Interviewer: The target is bacterial peptide deformylase, the enzyme that removes the formyl group from newly made proteins. The binder is a 75-residue minibinder.

Target sequence: MSILEVRKFPDPILSEHATEVRKIDGRIAGLLNSMVDTMYVARGIGLAAPQVGVLERALVVDTDPDNRGRKLIKIINPVIVEASGEISYEEGCLSIVNFTAEVERAQRVLVRGWSVDQKEIEIEAENLEAVCLQHEIDHLEGKLLTDHISRLKREMYRKRLKRGFKANGAPAGDGSPRI

Starting binder: PDLDDLPDAESERLLDEYLARLDRLDREDPNFNPYDPDLFFDDFERFLKEQGYSDDNIRRVLRSFRDEPGSYFNL

Modelled complex:
């Protein structure tokens, strides 16, 4: 079991574009397995490679946290090829501590990509699973939950980070408030 | 007007005014603790009320910043 460090806003890696995975091999398979373990330990239902310091187009999703593995998705080089409907969802993010926002997403998506077995796969997703896939794909494009909210709310979050860390004298590691 | 739909110019004006208010409070109010997030957001709520925003609108905005474990998924 390999638990990776989850990078926290405002770490600049979270705003960078991930690159296409050129070779699907044991390295990327090992990365995805470590990401799954990290997602479960952190109690998330999704995780993208940039959130663990790797700027490659890979992500994991499991929307059934009570039955680990049953709805597990591991996908490489994902692309949304169809999107329809609208859904509004109150989203949190492992990389944005103590913050949520209501975000509008496509209610249904068709995602194409590659499995760790070097097979092209398609995932037809709706509702929570569609929301989660769109959220994780945003990470691969350097987009965060905070890019979907008002400037006022975004600057208030930045201000809270500064004030929270001044009071504790704690190292300014990732800029997150202490839990 | 809805705080989440403000034009950029109005958002900037509110932020500038609030930052000036914070600087004053930090200097002049012995009960203001700039290191207590709850007091910070209580004051921001008060400021937004003074600007004429409704309680419902302010609470929707501030809900994003409150820690409510188990009420949402971390995607």
């Amino acid at each position: 079991m390999s638990i990776l460090e989850v990078r926290k806003f405002p770490d600049p890696i979270l705003s960078e574009h991930a690159t296409e995975v050129r070779k699907i091999d044991g390295r990327i398979a090992g990365l995805l397995n470590s990401m799954v373990d990290t997602m479960y330990v952190a109690r998330g239902i999704g995780l993208a490679a940039p959130q663990v310091g790797v700027l490659e187009r890979a992500l994991v999703v499991d929307t059934d946290p009570d039955n680990r593995g049953r709805k597990l998705i591991k996908i490489i080089n994902p692309v949304i090829v169809e999107a329809s409907g609208e859904i509004s969802y109150e989203e949190g993010c492992l990389s944005i501590v103590n913050f949520t926002a209501e975000v509008e997403r496509a209610q249904r998506v068709l995602v194409r990509g590659w499995s760790v077995d070097q097979k092209e796969i398609e995932i037809e997703a709706e509702n929570l699973e569609a929301v989660c896939l769109q959220h994780e794909i945003d990470h691969l494009e350097g987009k965060l939950l905070t890019d979907h909210i008002s400037r006022l709310k975004r600057e208030m979050y930045r201000k809270r980070l500064k004030r929270g860390f001044k009071a504790n004298g704690a190292p300014a590691g990732d800029g997150s408030p202490r839990i | 007007p809805d705080l989440d739909d403000l034009p950029d110019a109005e958002s900037e004006r509110l932020l500038d005014e609030y930052l000036a208010r914070l600087d004053r409070l930090d200097r002049e109010d012995p009960n203001f603790n700039p290191y207590d997030p709850d007091l910070f957001f209580d004051d921001f709520e008060r400021f937004l009320k003074e600007q004429g925003y409704s309680d419902d609108n302010i609470r929707r905005v501030l809900r994003s910043f409150r820690d409510e474990p188990g009420s949402y998924f971390n995607l």

Where does the binder sit?

Designer: Its helices lie against the target helix running from R151 to K166, and beside the target's F99 and T100. Its tail, Y72 to L75, reaches into a pocket lined by the target's I45, G92, C132 and H135. Every structure here, and every gain, loss or neutral effect, is computed rather than measured.

Interviewer: Does the binder's L19F variant hold on to the target more tightly?

Designer: Seemingly yes, by a large predicted margin. In the binder's first helix, L19 rests against the target's K159, while phenylalanine also reaches M156 and R163. The broad ring probably covers more of the methionine and the greasy stems of the basic side chains. Elsewhere, binder D16 gains a salt bridge to target K159, although binder L22 leaves target R163 and binder R63 loses its bridge to target E90. This variant becomes the parent for further substitutions.

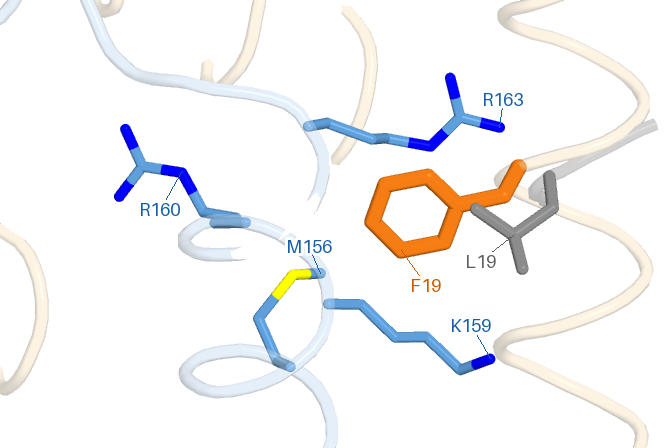
L19F, with the old binder laid onto the new pose, shows the old side chain in gray, the new in orange, and target M156, K159, R160 and R163 in blue. Dashes in these pictures mark polar contacts in a single prediction; the discussion ignores those that don't recur across predictions.

Interviewer: Should I prioritize L15K when choosing which binders to make?

Designer: No, predicted binding falls sharply. L15, a turn earlier on the same helix, nestles among the target's L152, E155, M156 and K159. With lysine there, the binder cannot be placed reliably, so there are no new contacts to read. Burying a charge in that largely nonpolar patch is probably costly. The parent keeps leucine.

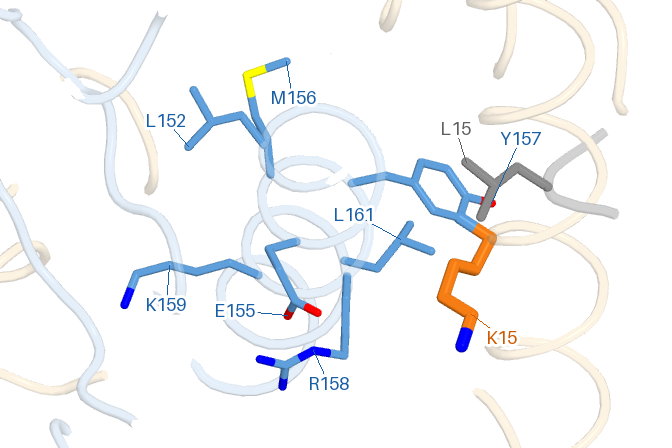
L15K is shown with target residues including L152, E155, M156 and K159.

Interviewer: If you tried D4Y, what outcome for binding would you anticipate?

Designer: A large decline in the prediction. D4, in the binder's opening loop, touches the target's S150 and hydrogen bonds to it. The tyrosine variant has no dependable modelled arrangement. I infer that a small, acidic group suits this spot at the start of a basic target helix better than a bulky ring does. D4 stays.

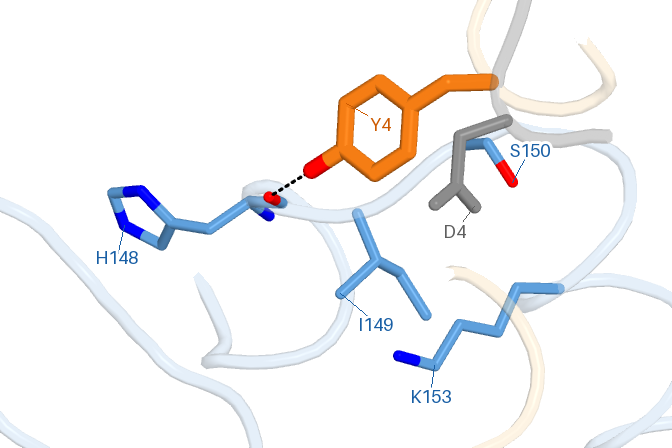
D4Y appears beside target H148, I149, S150 and K153.

Interviewer: Is N74V harmful or helpful?

Designer: Neither, according to the prediction. In the tail, N74 lies against the target's G92, C93 and L94 and hydrogen bonds to the C93 backbone. Valine loses that bond and touches G44 and L94, but keeps the main-chain bond to I45. Binder Y72 trades target G92 for E90, and binder F73 gains a backbone bond to E90, which may compensate. The parent is unchanged.

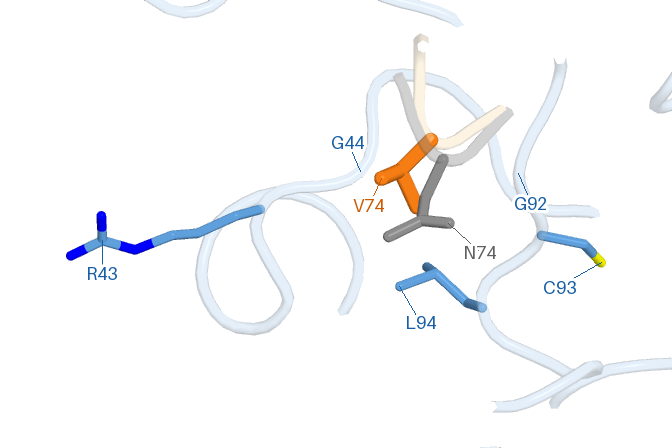
N74V is drawn with target R43, G44, G92, C93 and L94.

Interviewer: Does E12D tighten the grip?

Designer: Seemingly yes; modelled binding improves. E12, in the first helix, only grazes the target's R151 in the parent, whereas aspartate forms a salt bridge with it. The charge is the same, so the shorter side chain presumably positions it better. The parent now carries L19F and E12D.

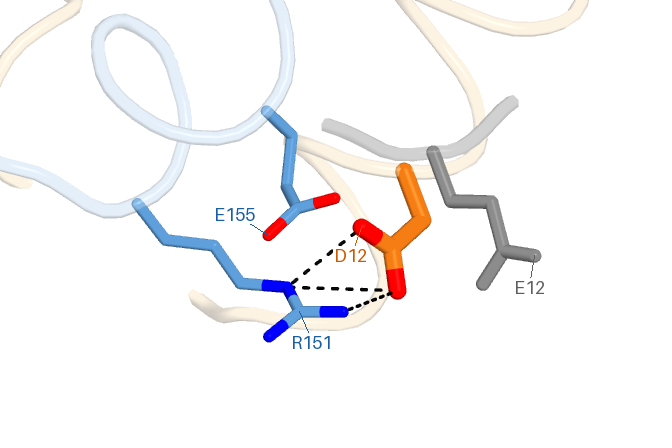
E12D is shown with target R151 and E155.

Interviewer: Does S64I deserve priority?

Designer: Not particularly; predicted binding is about the same. S64, in the third helix, hydrogen bonds to the target's K153 and the T100 backbone. Isoleucine gives up those bonds, stays against F99 and K153, and adds I149, while some contacts shift elsewhere. Nonpolar contact may offset the lost polar bonds. The parent keeps serine.

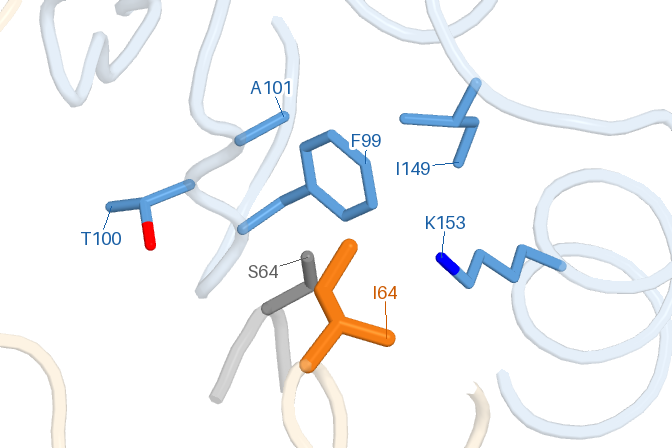
S64I appears among target F99, T100, A101, I149 and K153.

Interviewer: What would you anticipate from F41S?

Designer: Essentially no change in computed binding. F41, in the second helix, leans on the target's R160, and serine makes no lasting contact. That ring looks dispensable on its own, but the substitution is not carried forward.

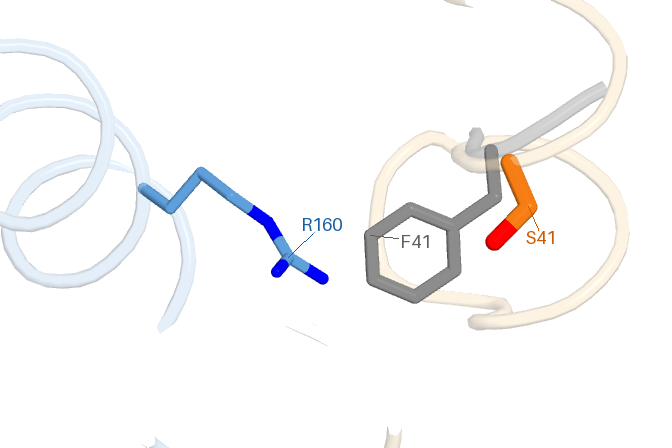
F41S is drawn with target R160.

Interviewer: And next door, is F40S harmful or helpful?

Designer: Neither, apparently; expected binding stays similar. F40 meets the target's M156 and R160, and serine loses both. Binder L15 and F19 also cover M156, which may cushion the loss. The parent retains F40 and F41, and neither variant tells us about removing both rings together.

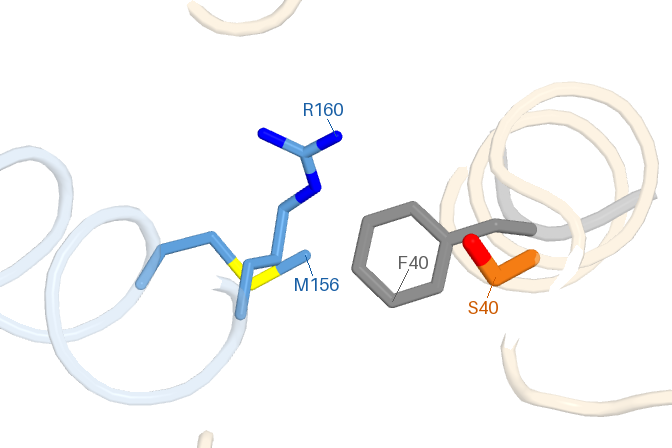
F40S is shown with target M156 and R160.

Interviewer: Does N74V hold on more tightly now that the parent includes E12D?

Designer: Seemingly not; its modelled grip stays similar. Valine again keeps the backbone bond to target I45 and loses the bond to C93. Binder Y72 and F73 pick up target E90, F73 also meets target Y89, and binder L75 slips off target V131. The tail seems able to readjust at little cost. N74 stays.

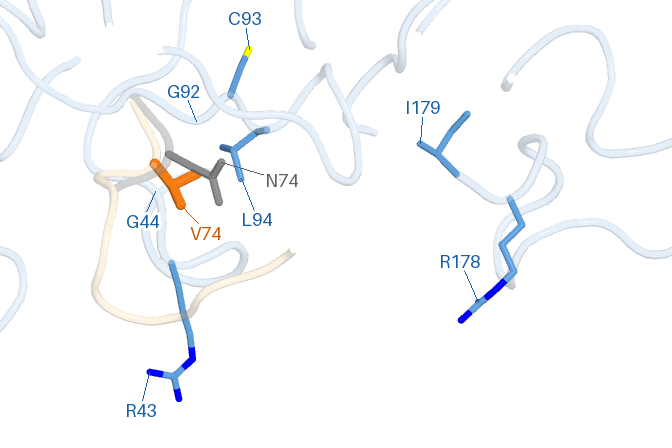
N74V appears with target residues including G44, C93, L94 and R178.

Interviewer: Should I put L75V high on my list?

Designer: There is no particular reason to, as predicted binding hardly moves. The binder's terminal leucine sits in the pocket against the target's I45, E91, V131, C132 and H135. Valine loses V131 but keeps the others, along with the backbone bond to G92. A smaller hydrophobic side chain appears sufficient, though the parent keeps leucine.

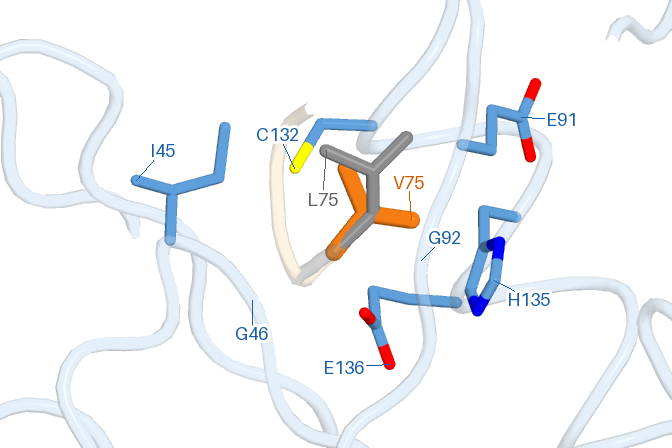
L75V is drawn with target residues including I45, E91, G92, C132 and H135.

Interviewer: If you tried N74M, what would you expect?

Designer: Essentially no change in predicted binding. Methionine preserves asparagine's contacts with target G92, C93 and L94 and the main-chain bond to I45, but drops the hydrogen bond to C93. Binder L75 gains a backbone hydrogen bond to target H135, and binder P37 meets target R178. Asparagine, valine and methionine all pair with I45 through the backbone, which may explain the tolerance. The parent stands.

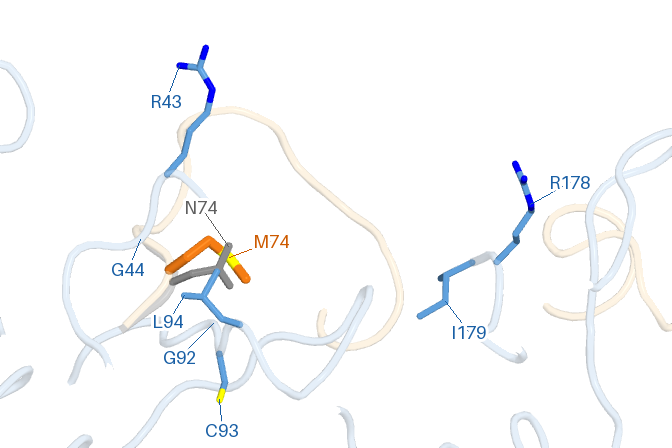
N74M is shown with target residues including G92, C93, L94 and R178.

Interviewer: Does F65S help or harm?

Designer: It is predicted to do considerable harm. F65, in the third helix, fits among the target's F99, K153, M156 and Y157. Serine loses them all and merely brushes E90. Binder D4 also lets go of target S150 and K153, and new contacts elsewhere, such as binder F41 with target M156, do not make up for it. The ring probably fills a hydrophobic hollow and helps seat the whole binder. F65 stays.

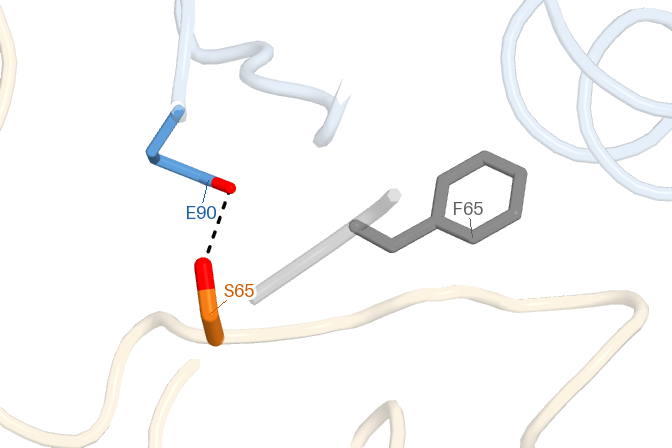
F65S, with the old binder laid onto the new pose, is drawn with target E90.

Interviewer: Does the D67P variant hold the target more tightly?

Designer: Seemingly yes; computed binding rises. D67, in the loop after the third helix, scarcely reaches the target's N98, while proline settles against N98 and T100. Farther off, binder F40 gains target F165 and binder Y35 loses target R163. Proline offers a nonpolar surface and restricts the backbone, which may steady the loop leading to the tail. It joins L19F and E12D in the parent.

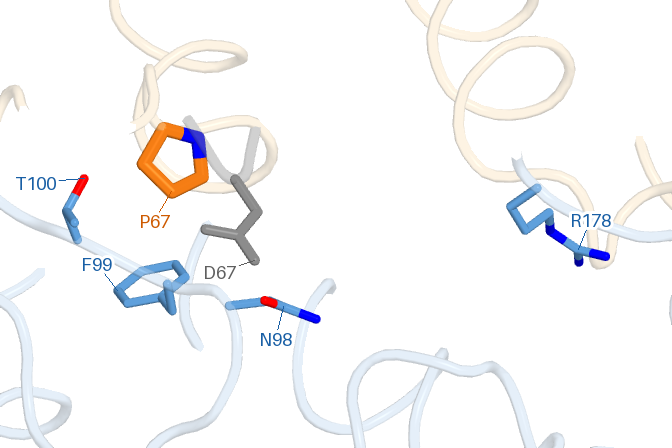
D67P appears with target N98, F99, T100 and R178.

Interviewer: Would you prioritize Y72F?

Designer: Not especially; expected binding is much the same. Either ring lies against the target's G92 and T100, so the hydroxyl of this tail residue seems to add little. Binder Y35 loses touch with target G164, at no evident cost. The parent keeps tyrosine.

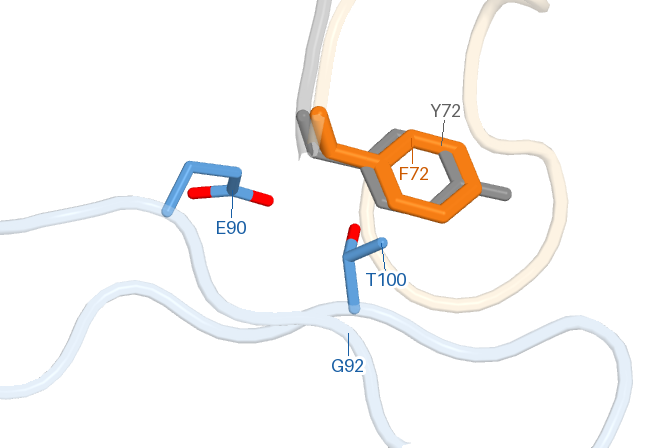
Y72F is shown with target E90, G92 and T100.

Interviewer: What outcome would you anticipate for N33S?

Designer: Essentially no change in the prediction. In the loop before the binder's second helix, neither asparagine nor serine touches the target consistently, which fits a neutral result. N33 stays.

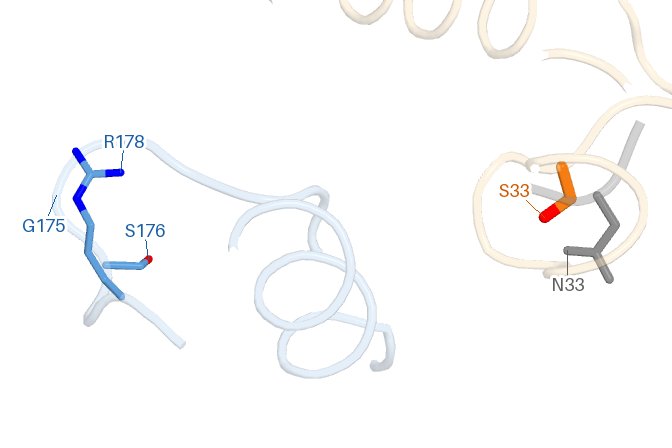
N33S is drawn with target G175, S176 and R178.

Interviewer: Which variant ranks best overall?

Designer: The one combining E12D, L19F and D67P. It is predicted to bind far better than the starting design, and its interface is modelled with confidence.

Its sequence: PDLDDLPDAESDRLLDEYFARLDRLDREDPNFNPYDPDLFFDDFERFLKEQGYSDDNIRRVLRSFRPEPGSYFNL

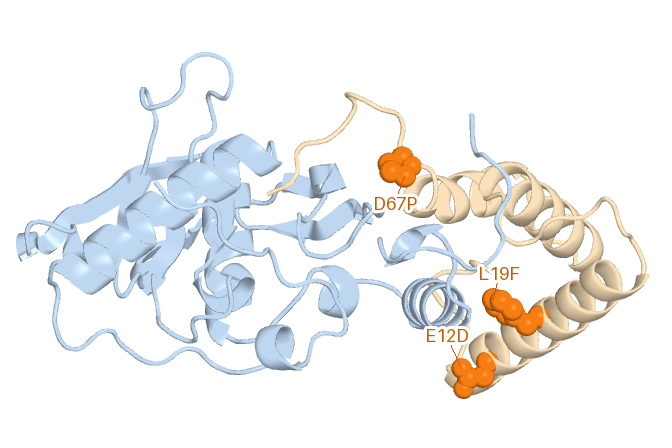
The whole complex shows the target in pale blue and the binder in pale orange, with the side chains from E12D, L19F and D67P as orange spheres.

Interviewer: So what does this target want from a binder?

Designer: The predictions favor hydrophobic side chains around the target's M156: leucine at binder position 15 and phenylalanine at 19 and 65. Beside that patch they favor short acidic residues, with D4 at the target's S150 and K153 and D12 at its R151. Proline at binder position 67 suits the target's N98 and T100.

The tail pairs with the target's I45 and G92 through its backbone and tolerates the substitutions tried at 72, 74 and 75. Single substitutions at binder positions 33, 40, 41 and 64 also matter little. What the predictions argue against is a positive charge at 15, a bulky ring at 4, or a small polar residue at 65.